# Reshaping an antibody Fv against an Actinomycetes protein

The target, an unannotated protein from an Actinomycetes bacterium, or possibly one domain of it: MSWYRVKEDFGDDQLMHRCALAYLSDDLPTGAVIRGVPELRERWNQENAFFSASLDHTIWFHRDIDSSQWHLYEMNCHAYINGRGLAFGYVFSQDGTHVATVAQETLVRLREQ

The starting Fv: VH: QVQLVQSGAEVKKPGASVKVSCKASGYNFTNSMISWVRQAPGQGLEWMGVIVNSIPTRYAQKLQGRVTMTTDTSTSTAYMELRSLRSDDTAVYYCARLLNRRLDVWGQGTTVTVSS VL: DIQMTQSPSSLSASVGDRVTITCRASEDVEDLLSWYQQKPGKAPKLLIYAADTLETGVPSRFSGSGSGTDFTLTISSLQPEDFATYYCQQLKTLFTFGQGTKLEIK

Here is the predicted structure of the unmutated complex.
Amino acid sequence: MSWYRVKEDFGDDQLMHRCALAYLSDDLPTGAVIRGVPELRERWNQENAFFSASLDHTIWFHRDIDSSQWHLYEMNCHAYINGRGLAFGYVFSQDGTHVATVAQETLVRLREQ
Amino acid sequence: QVQLVQSGAEVKKPGASVKVSCKASGYNFTNSMISWVRQAPGQGLEWMGVIVNSIPTRYAQKLQGRVTMTTDTSTSTAYMELRSLRSDDTAVYYCARLLNRRLDVWGQGTTVTVSS
Amino acid sequence: DIQMTQSPSSLSASVGDRVTITCRASEDVEDLLSWYQQKPGKAPKLLIYAADTLETGVPSRFSGSGSGTDFTLTISSLQPEDFATYYCQQLKTLFTFGQGTKLEIK
């Protein structure tokens, strides 16, 4: 669970604000899977311990956003099967409004020793 | 005036559960974000977790599986339940509003004593 | 988890002194840092948020500075009512607190 923003102010361009949120939220699911799976979490601090890749990325935008403002991203691992993790997340504005929902399936595999 | 008023002190035995309430007033509770913080006697502040807009929350890792945070928007009340109590859970438990990335309003605290 | 380390763990100072308390984060927390004051038997009180922004109603003798990993709380002219314990808290990820700094007035 972390706060994020982008430096760029896209003004009234909601498409650009949504693109910024999509970009930021794409990097978070891998970490959520690693933290949510004990055998992966044990290797968290090991350099090059993981091979990972996003397989898809789905976003529901519930409200207009200003991506230059801080938003709270809460990501959780819901499943890990055959080296694939399923993460779900919520995005909240600074007052707690639920502005977006994120789902991603991500590949997370331990590199061979 | 924004206020958070907590339930009264509790004395519990090891293995029991405690549920602390935190009633909010003076603002719109609908999207409220409430953080819970505890303080053992003579110790510092320990962040326990947060509940956001009544949606599932993140808890401190060491409390996973023992803590549940909920809200009731009809009564503007947040709850924290801690299960399987141990003597090292003896602390003052605070609720605080998370607004604009800070804990701006705090409850008065609830003393929970766990002793055999 | 982000570790927050305060220095010193305690100090004594006289009324009128300039006091400085530091807080170091184990990872970059940008400006997402708050300072709290806690008096014995009372709930914490927010002093500063966003590293350097003074909360409404807090005396102007309190100020904050820093970004990234190193942060400072300054009391420019210590008053008797400033006897308390001071905590930093990072709000970047999982909102951990520093261990506290006890300030005693002589």

Antibody residues carry H: or L: for the heavy or light chain, and target residues have no prefix. Numbering is sequential along each chain.

The site is mostly strands and loops. CDR-L3 runs along the target's N-terminus, Met1 to Trp3, while CDR-L1 and CDR-H3 meet at Trp70. CDR-H2 covers Tyr90 and Phe92 and reaches Glu74, and all three heavy-chain CDRs engage the loop from Gln94 to His98.

Every structure and binding effect here is predicted, with nothing measured at the bench. Each round modifies the reference, the best design so far, and is ranked against it.

## Round 1: L:L94F

L:Leu94, in CDR-L3, lies against Met1 and shares a main-chain hydrogen bond with it. With phenylalanine, the design ranks about the same, so the reference stands. The ring only grazes Met1 and the bond disappears, while H:Arg58 gains a backbone bond to Glu74, which may compensate.

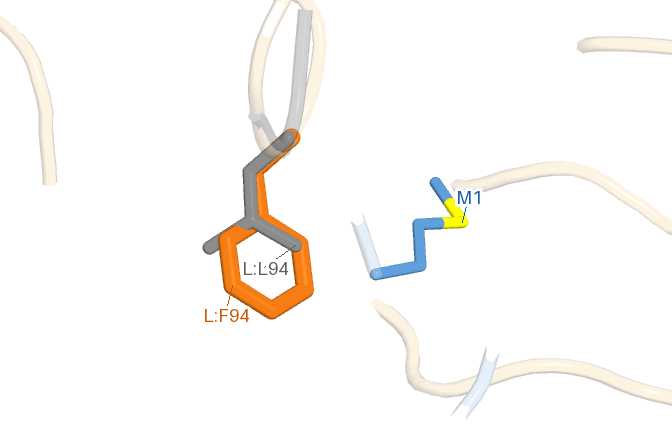
L:L94F beside Met1, with the old side chain gray, the new one orange and target residues blue. In every panel, a dashed line is a polar contact in that particular model; a bond that most other predictions lack is treated as absent in the text.

## Round 2: H:N53P

In CDR-H2, H:Asn53 hydrogen-bonds to the backbone of Gly96. Proline ranks lower and is dropped. It cannot donate that bond and merely brushes Phe92. Despite some new packing elsewhere, contacts with Asp95 and Met1 are also lost, suggesting that the rigid ring alters how the Fv sits.

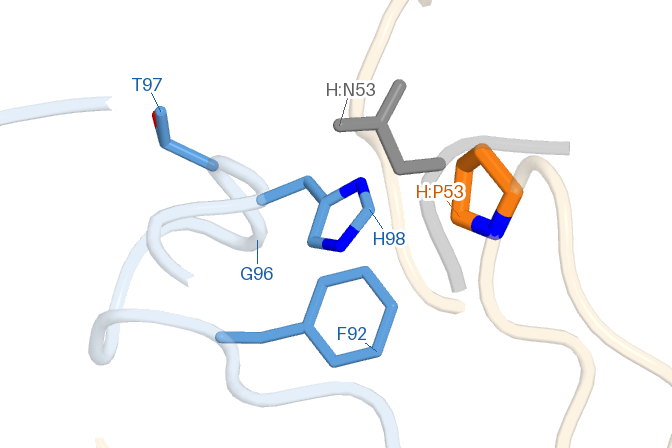
H:N53P with Phe92, Gly96, Thr97 and His98.

## Round 3: H:L98W

H:Leu98 of CDR-H3 just reaches Trp3. Tryptophan leaves the rank essentially unchanged, and leucine stays. The two indoles do pack together, but the extra contact brings no evident benefit.

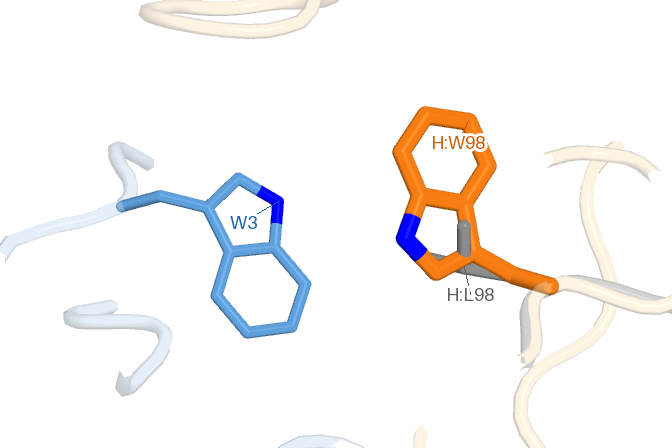
H:L98W next to Trp3.

## Round 4: H:R101H

Further along CDR-H3, H:Arg101 rests on Trp3 and Trp70 and hydrogen-bonds to Gln94. Histidine ranks level with it and is not kept. The imidazole preserves these interactions and also packs against Gln94, so one polar side chain apparently stands in for another.

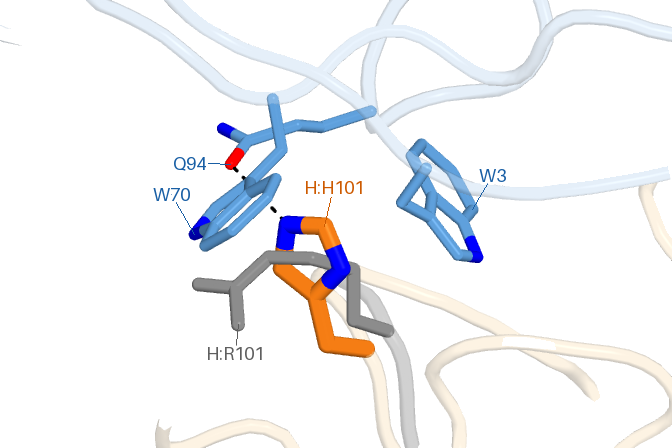
H:R101H among Trp3, Trp70 and Gln94.

## Round 5: H:I55S

H:Ile55, in CDR-H2, covers Tyr90, Phe92 and His98. The serine variant ties with the reference, which remains in place. Serine retains only a glancing touch on Phe92, and the contacts do not explain why losing that packing costs so little.

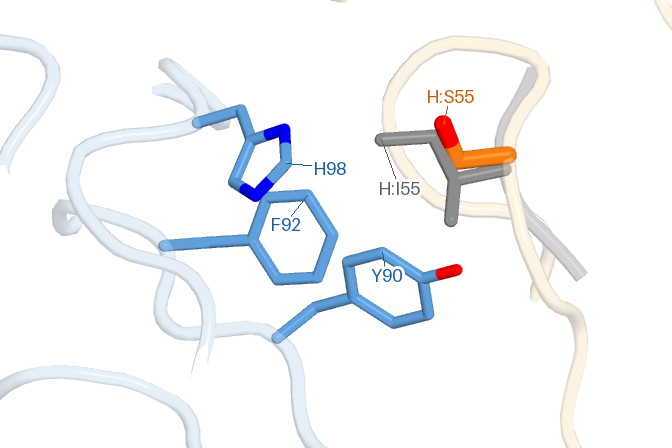
H:I55S with Tyr90, Phe92 and His98.

## Round 6: H:L103F and L:T93S

H:Leu103 in CDR-H3 has no lasting contact with the target, while L:Thr93 in CDR-L3 hydrogen-bonds to Ser2. Together the changes rank higher, and both enter the reference.

L:Ser93 sits against Ser2 and bonds to the Met1 backbone, as L:Leu94 loses its own bond there. H:Phe103 still makes no persistent contact. The smaller serine may fit the N-terminus more easily, or phenylalanine may support CDR-H3 from within; the pair does not separate these effects.

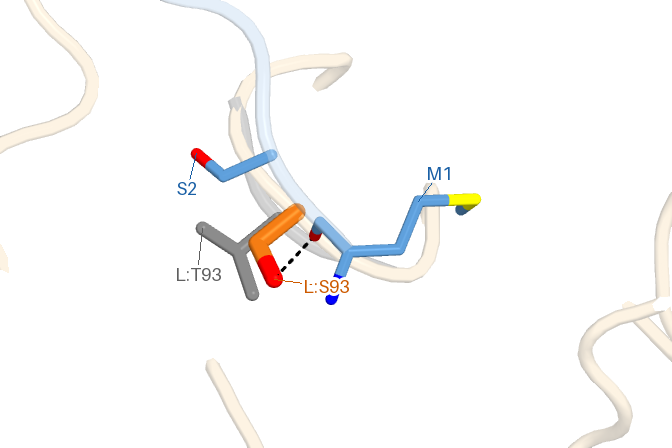
L:T93S alongside Met1 and Ser2.

## Round 7: H:R58L and L:L94V

H:Arg58 of CDR-H2 touches Met1, forms a salt bridge with Glu74, and hydrogen-bonds to Asn76 and the Met75 backbone, though it lies near the similarly charged Arg35. L:Leu94 now only skims Met1. This pair ranks lower, and neither change is kept.

H:Leu58 retains just the Met1 packing, and L:Val94 remains marginal. The lost polar network is the likelier cause, probably outweighing any relief from repulsion, although valine may contribute.

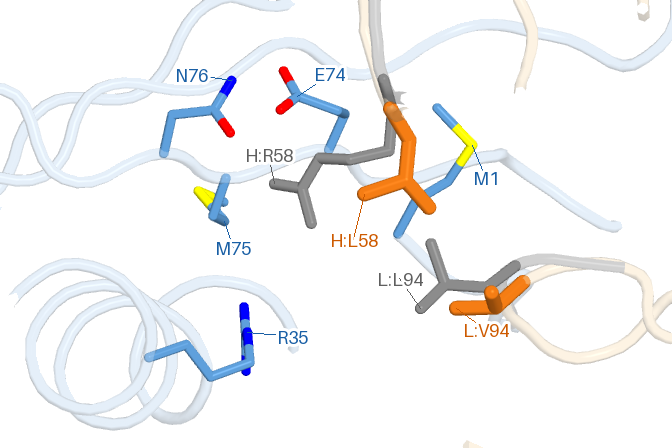
H:R58L and L:L94V with Met1, Arg35, Glu74, Met75 and Asn76.

## Round 8: L:D31M and L:S93Q

L:Asp31 in CDR-L1 grazes Trp70, and L:Ser93 holds the Met1 backbone while touching Ser2. Changing both gives a lower rank, so the reference holds.

Methionine finds no stable partner. Glutamine loses serine's hydrogen bond and only brushes Met1, Ser2 and Arg35, although L:Leu94 regains its backbone bond. Glutamine may be too long here, but either change could be responsible.

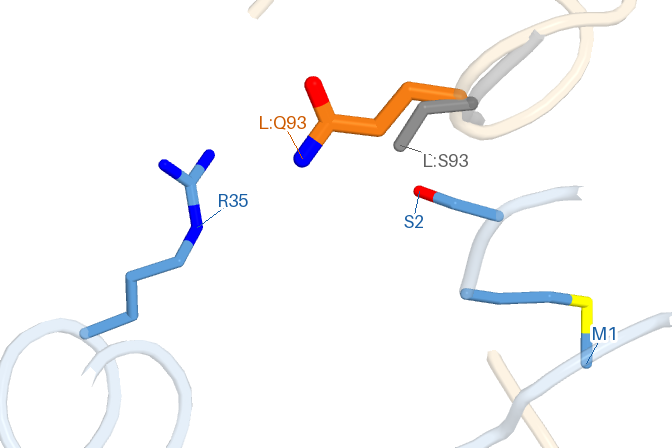
L:S93Q near Met1, Ser2 and Arg35.

## Round 9: L:F95W

L:Phe95, in CDR-L3, leans on Met1. Tryptophan ranks much the same and is set aside. Its larger ring also reaches Trp3 and Leu72, yet, as in round 3, more aromatic contact seems to add little.

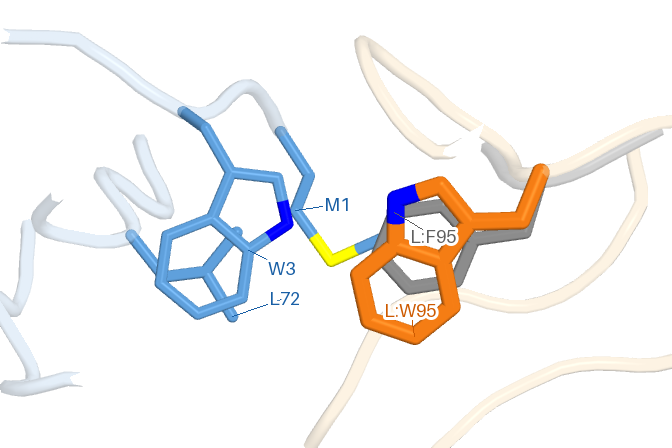
L:F95W with Met1, Trp3 and Leu72.

## Round 10: H:R101I

H:Arg101 currently packs against Trp3, Trp70 and Gln94, still hydrogen-bonding to the glutamine. Isoleucine ranks higher, giving a new reference.

It touches the same residues without the hydrogen bond. Elsewhere, L:Leu94 settles against Met1 and H:Arg58 releases Asn76. Since polar histidine brought no gain, the tryptophans probably favor a compact aliphatic neighbor that is cheaper to remove from water.

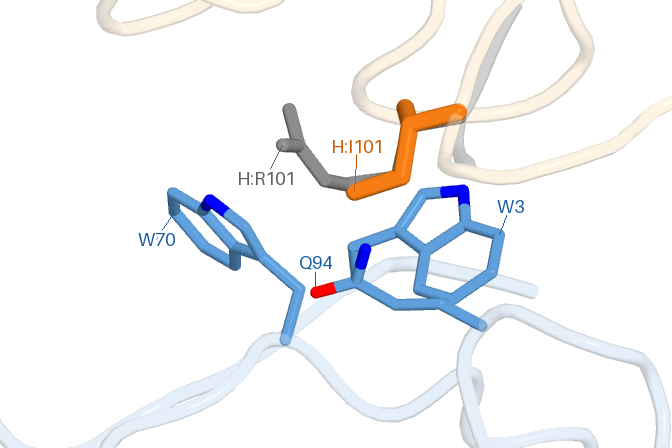
H:R101I among Trp3, Trp70 and Gln94.

## Round 11: L:K92F and L:F95L

In CDR-L3, L:Lys92 bonds to the Trp3 backbone through both its main chain and side chain, while L:Phe95 contacts Met1. The rank hardly moves, and the pair is not adopted.

L:Phe92 keeps the main-chain bond and picks up Trp70, whereas L:Leu95 falls away from the target. Gains and losses may cancel, or neither side chain may matter much.

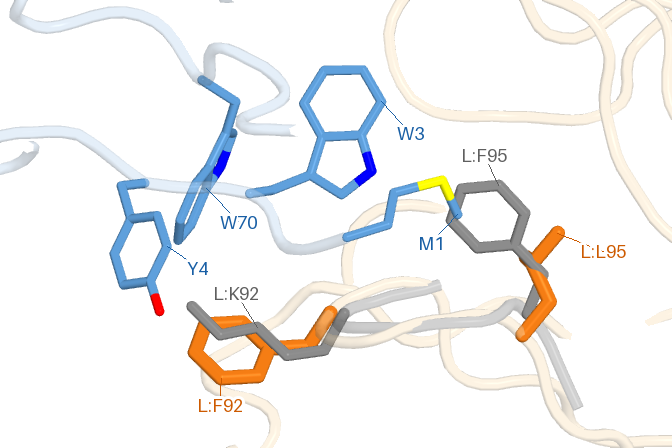
L:K92F and L:F95L with Met1, Trp3, Tyr4 and Trp70.

## Round 12: H:L98N and L:D31E

H:Leu98 and L:Asp31 make only light contact, with Trp3 and Trp70 respectively. The double change ranks alongside the reference without replacing it.

H:Asn98 disengages, but the longer L:Glu31 forms a salt bridge with Arg5 and both packs against and hydrogen-bonds to Trp70. Meanwhile H:Met33 trades Asp95 and Gly96 for Trp3 and Leu72. Desolvation or this rearrangement may offset the new polar contacts.

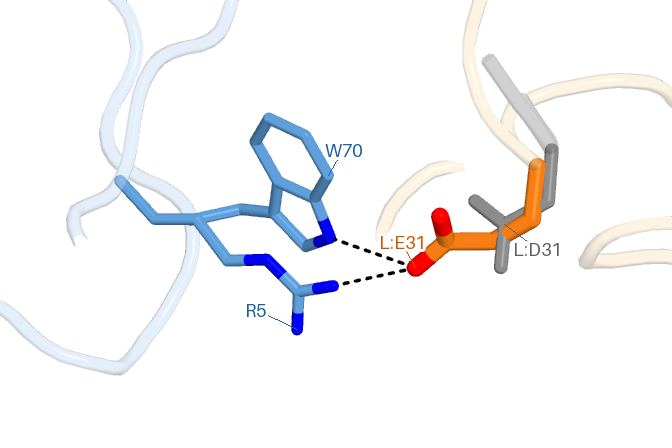
L:D31E beside Arg5 and Trp70.

## Round 13: H:P56V

H:Pro56, in CDR-H2, has no consistent partner on the target. With valine the design ranks higher and becomes the reference.

H:Val56 packs against Glu74, Tyr90 and Phe92, and neighboring H:Ile55 gains contact with His98. Some Met1 packing goes, as does the bond from H:Arg58 to Met75. The branched side chain likely suits this aromatic surface, and removing proline may let the loop settle onto it.

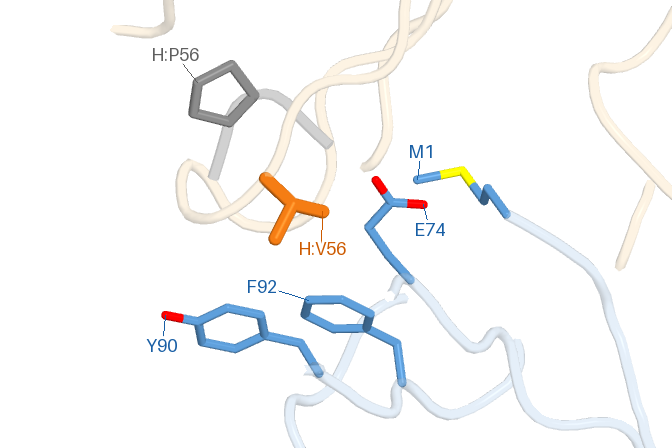
H:P56V with Met1, Glu74, Tyr90 and Phe92.

## Round 14: L:L91K

L:Leu91 in CDR-L3 uses its backbone to hydrogen-bond to Trp3. Lysine makes no real difference to the rank, so leucine remains. The bond survives, presumably because it does not depend on the side chain.

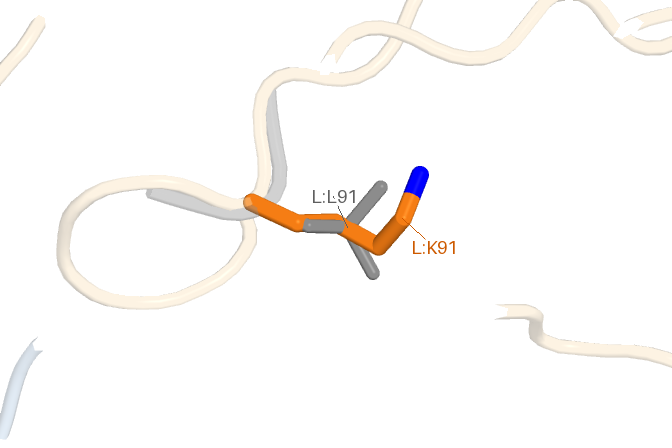
L:L91K, with no target residue near enough to be drawn.

## Round 15: H:I101V

H:Ile101 lies against Trp3, Trp70 and Gln94. Valine ranks about equally, and the reference keeps isoleucine. The shorter side chain reaches the same residues, suggesting that aliphatic character matters more than the extra carbon.

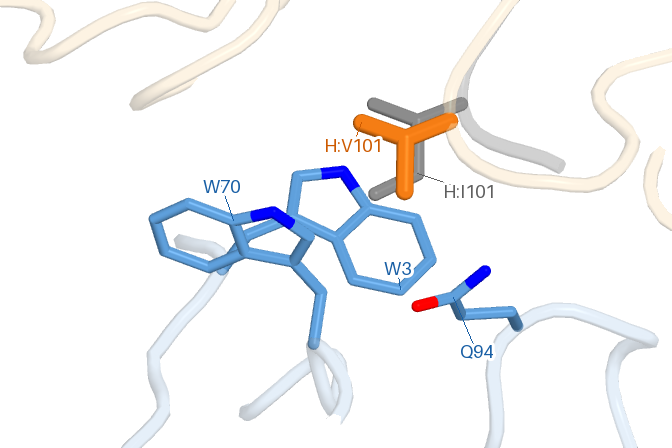
H:I101V among Trp3, Trp70 and Gln94.

## The resulting design

The best design is the reference from round 13, carrying H:P56V, H:R101I, H:L103F and L:T93S. It ranks far higher than the start, and its interface is predicted with confidence.

Its sequence: VH: QVQLVQSGAEVKKPGASVKVSCKASGYNFTNSMISWVRQAPGQGLEWMGVIVNSIVTRYAQKLQGRVTMTTDTSTSTAYMELRSLRSDDTAVYYCARLLNIRFDVWGQGTTVTVSS VL: DIQMTQSPSSLSASVGDRVTITCRASEDVEDLLSWYQQKPGKAPKLLIYAADTLETGVPSRFSGSGSGTDFTLTISSLQPEDFATYYCQQLKSLFTFGQGTKLEIK

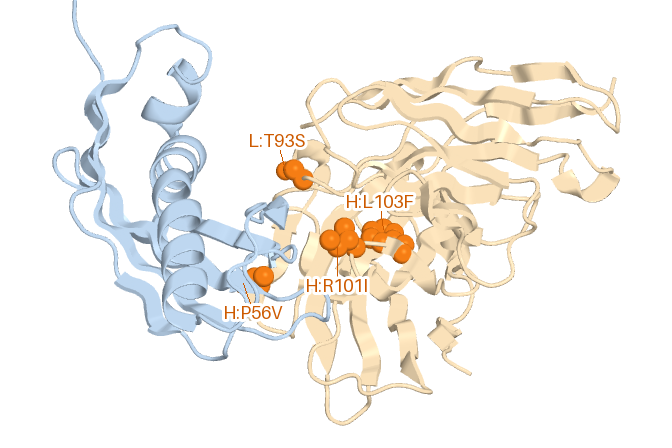
The final complex, with the target pale blue, the Fv pale orange and the changed side chains as orange spheres.

## What this target wants from a binder

The predictions favor branched aliphatic side chains on the target's aromatic patches: valine at H:56 against Tyr90 and Phe92, and isoleucine or valine at H:101 against Trp3 and Trp70. Around these, they favor keeping polar anchors, H:Asn53 for the Gly96 backbone and probably H:Arg58 for Glu74. A small serine at L:93 is favored together with phenylalanine at H:103, though their separate contributions are unknown.

L:91 and L:92 hold Trp3 through their backbones and appear tolerant of different side chains. Extra aromatic bulk at H:98, L:94 or L:95 brings no predicted advantage. The changes to avoid are proline at H:53 and, on the weaker evidence of paired changes, leucine at H:58 and a long side chain such as glutamine at L:93.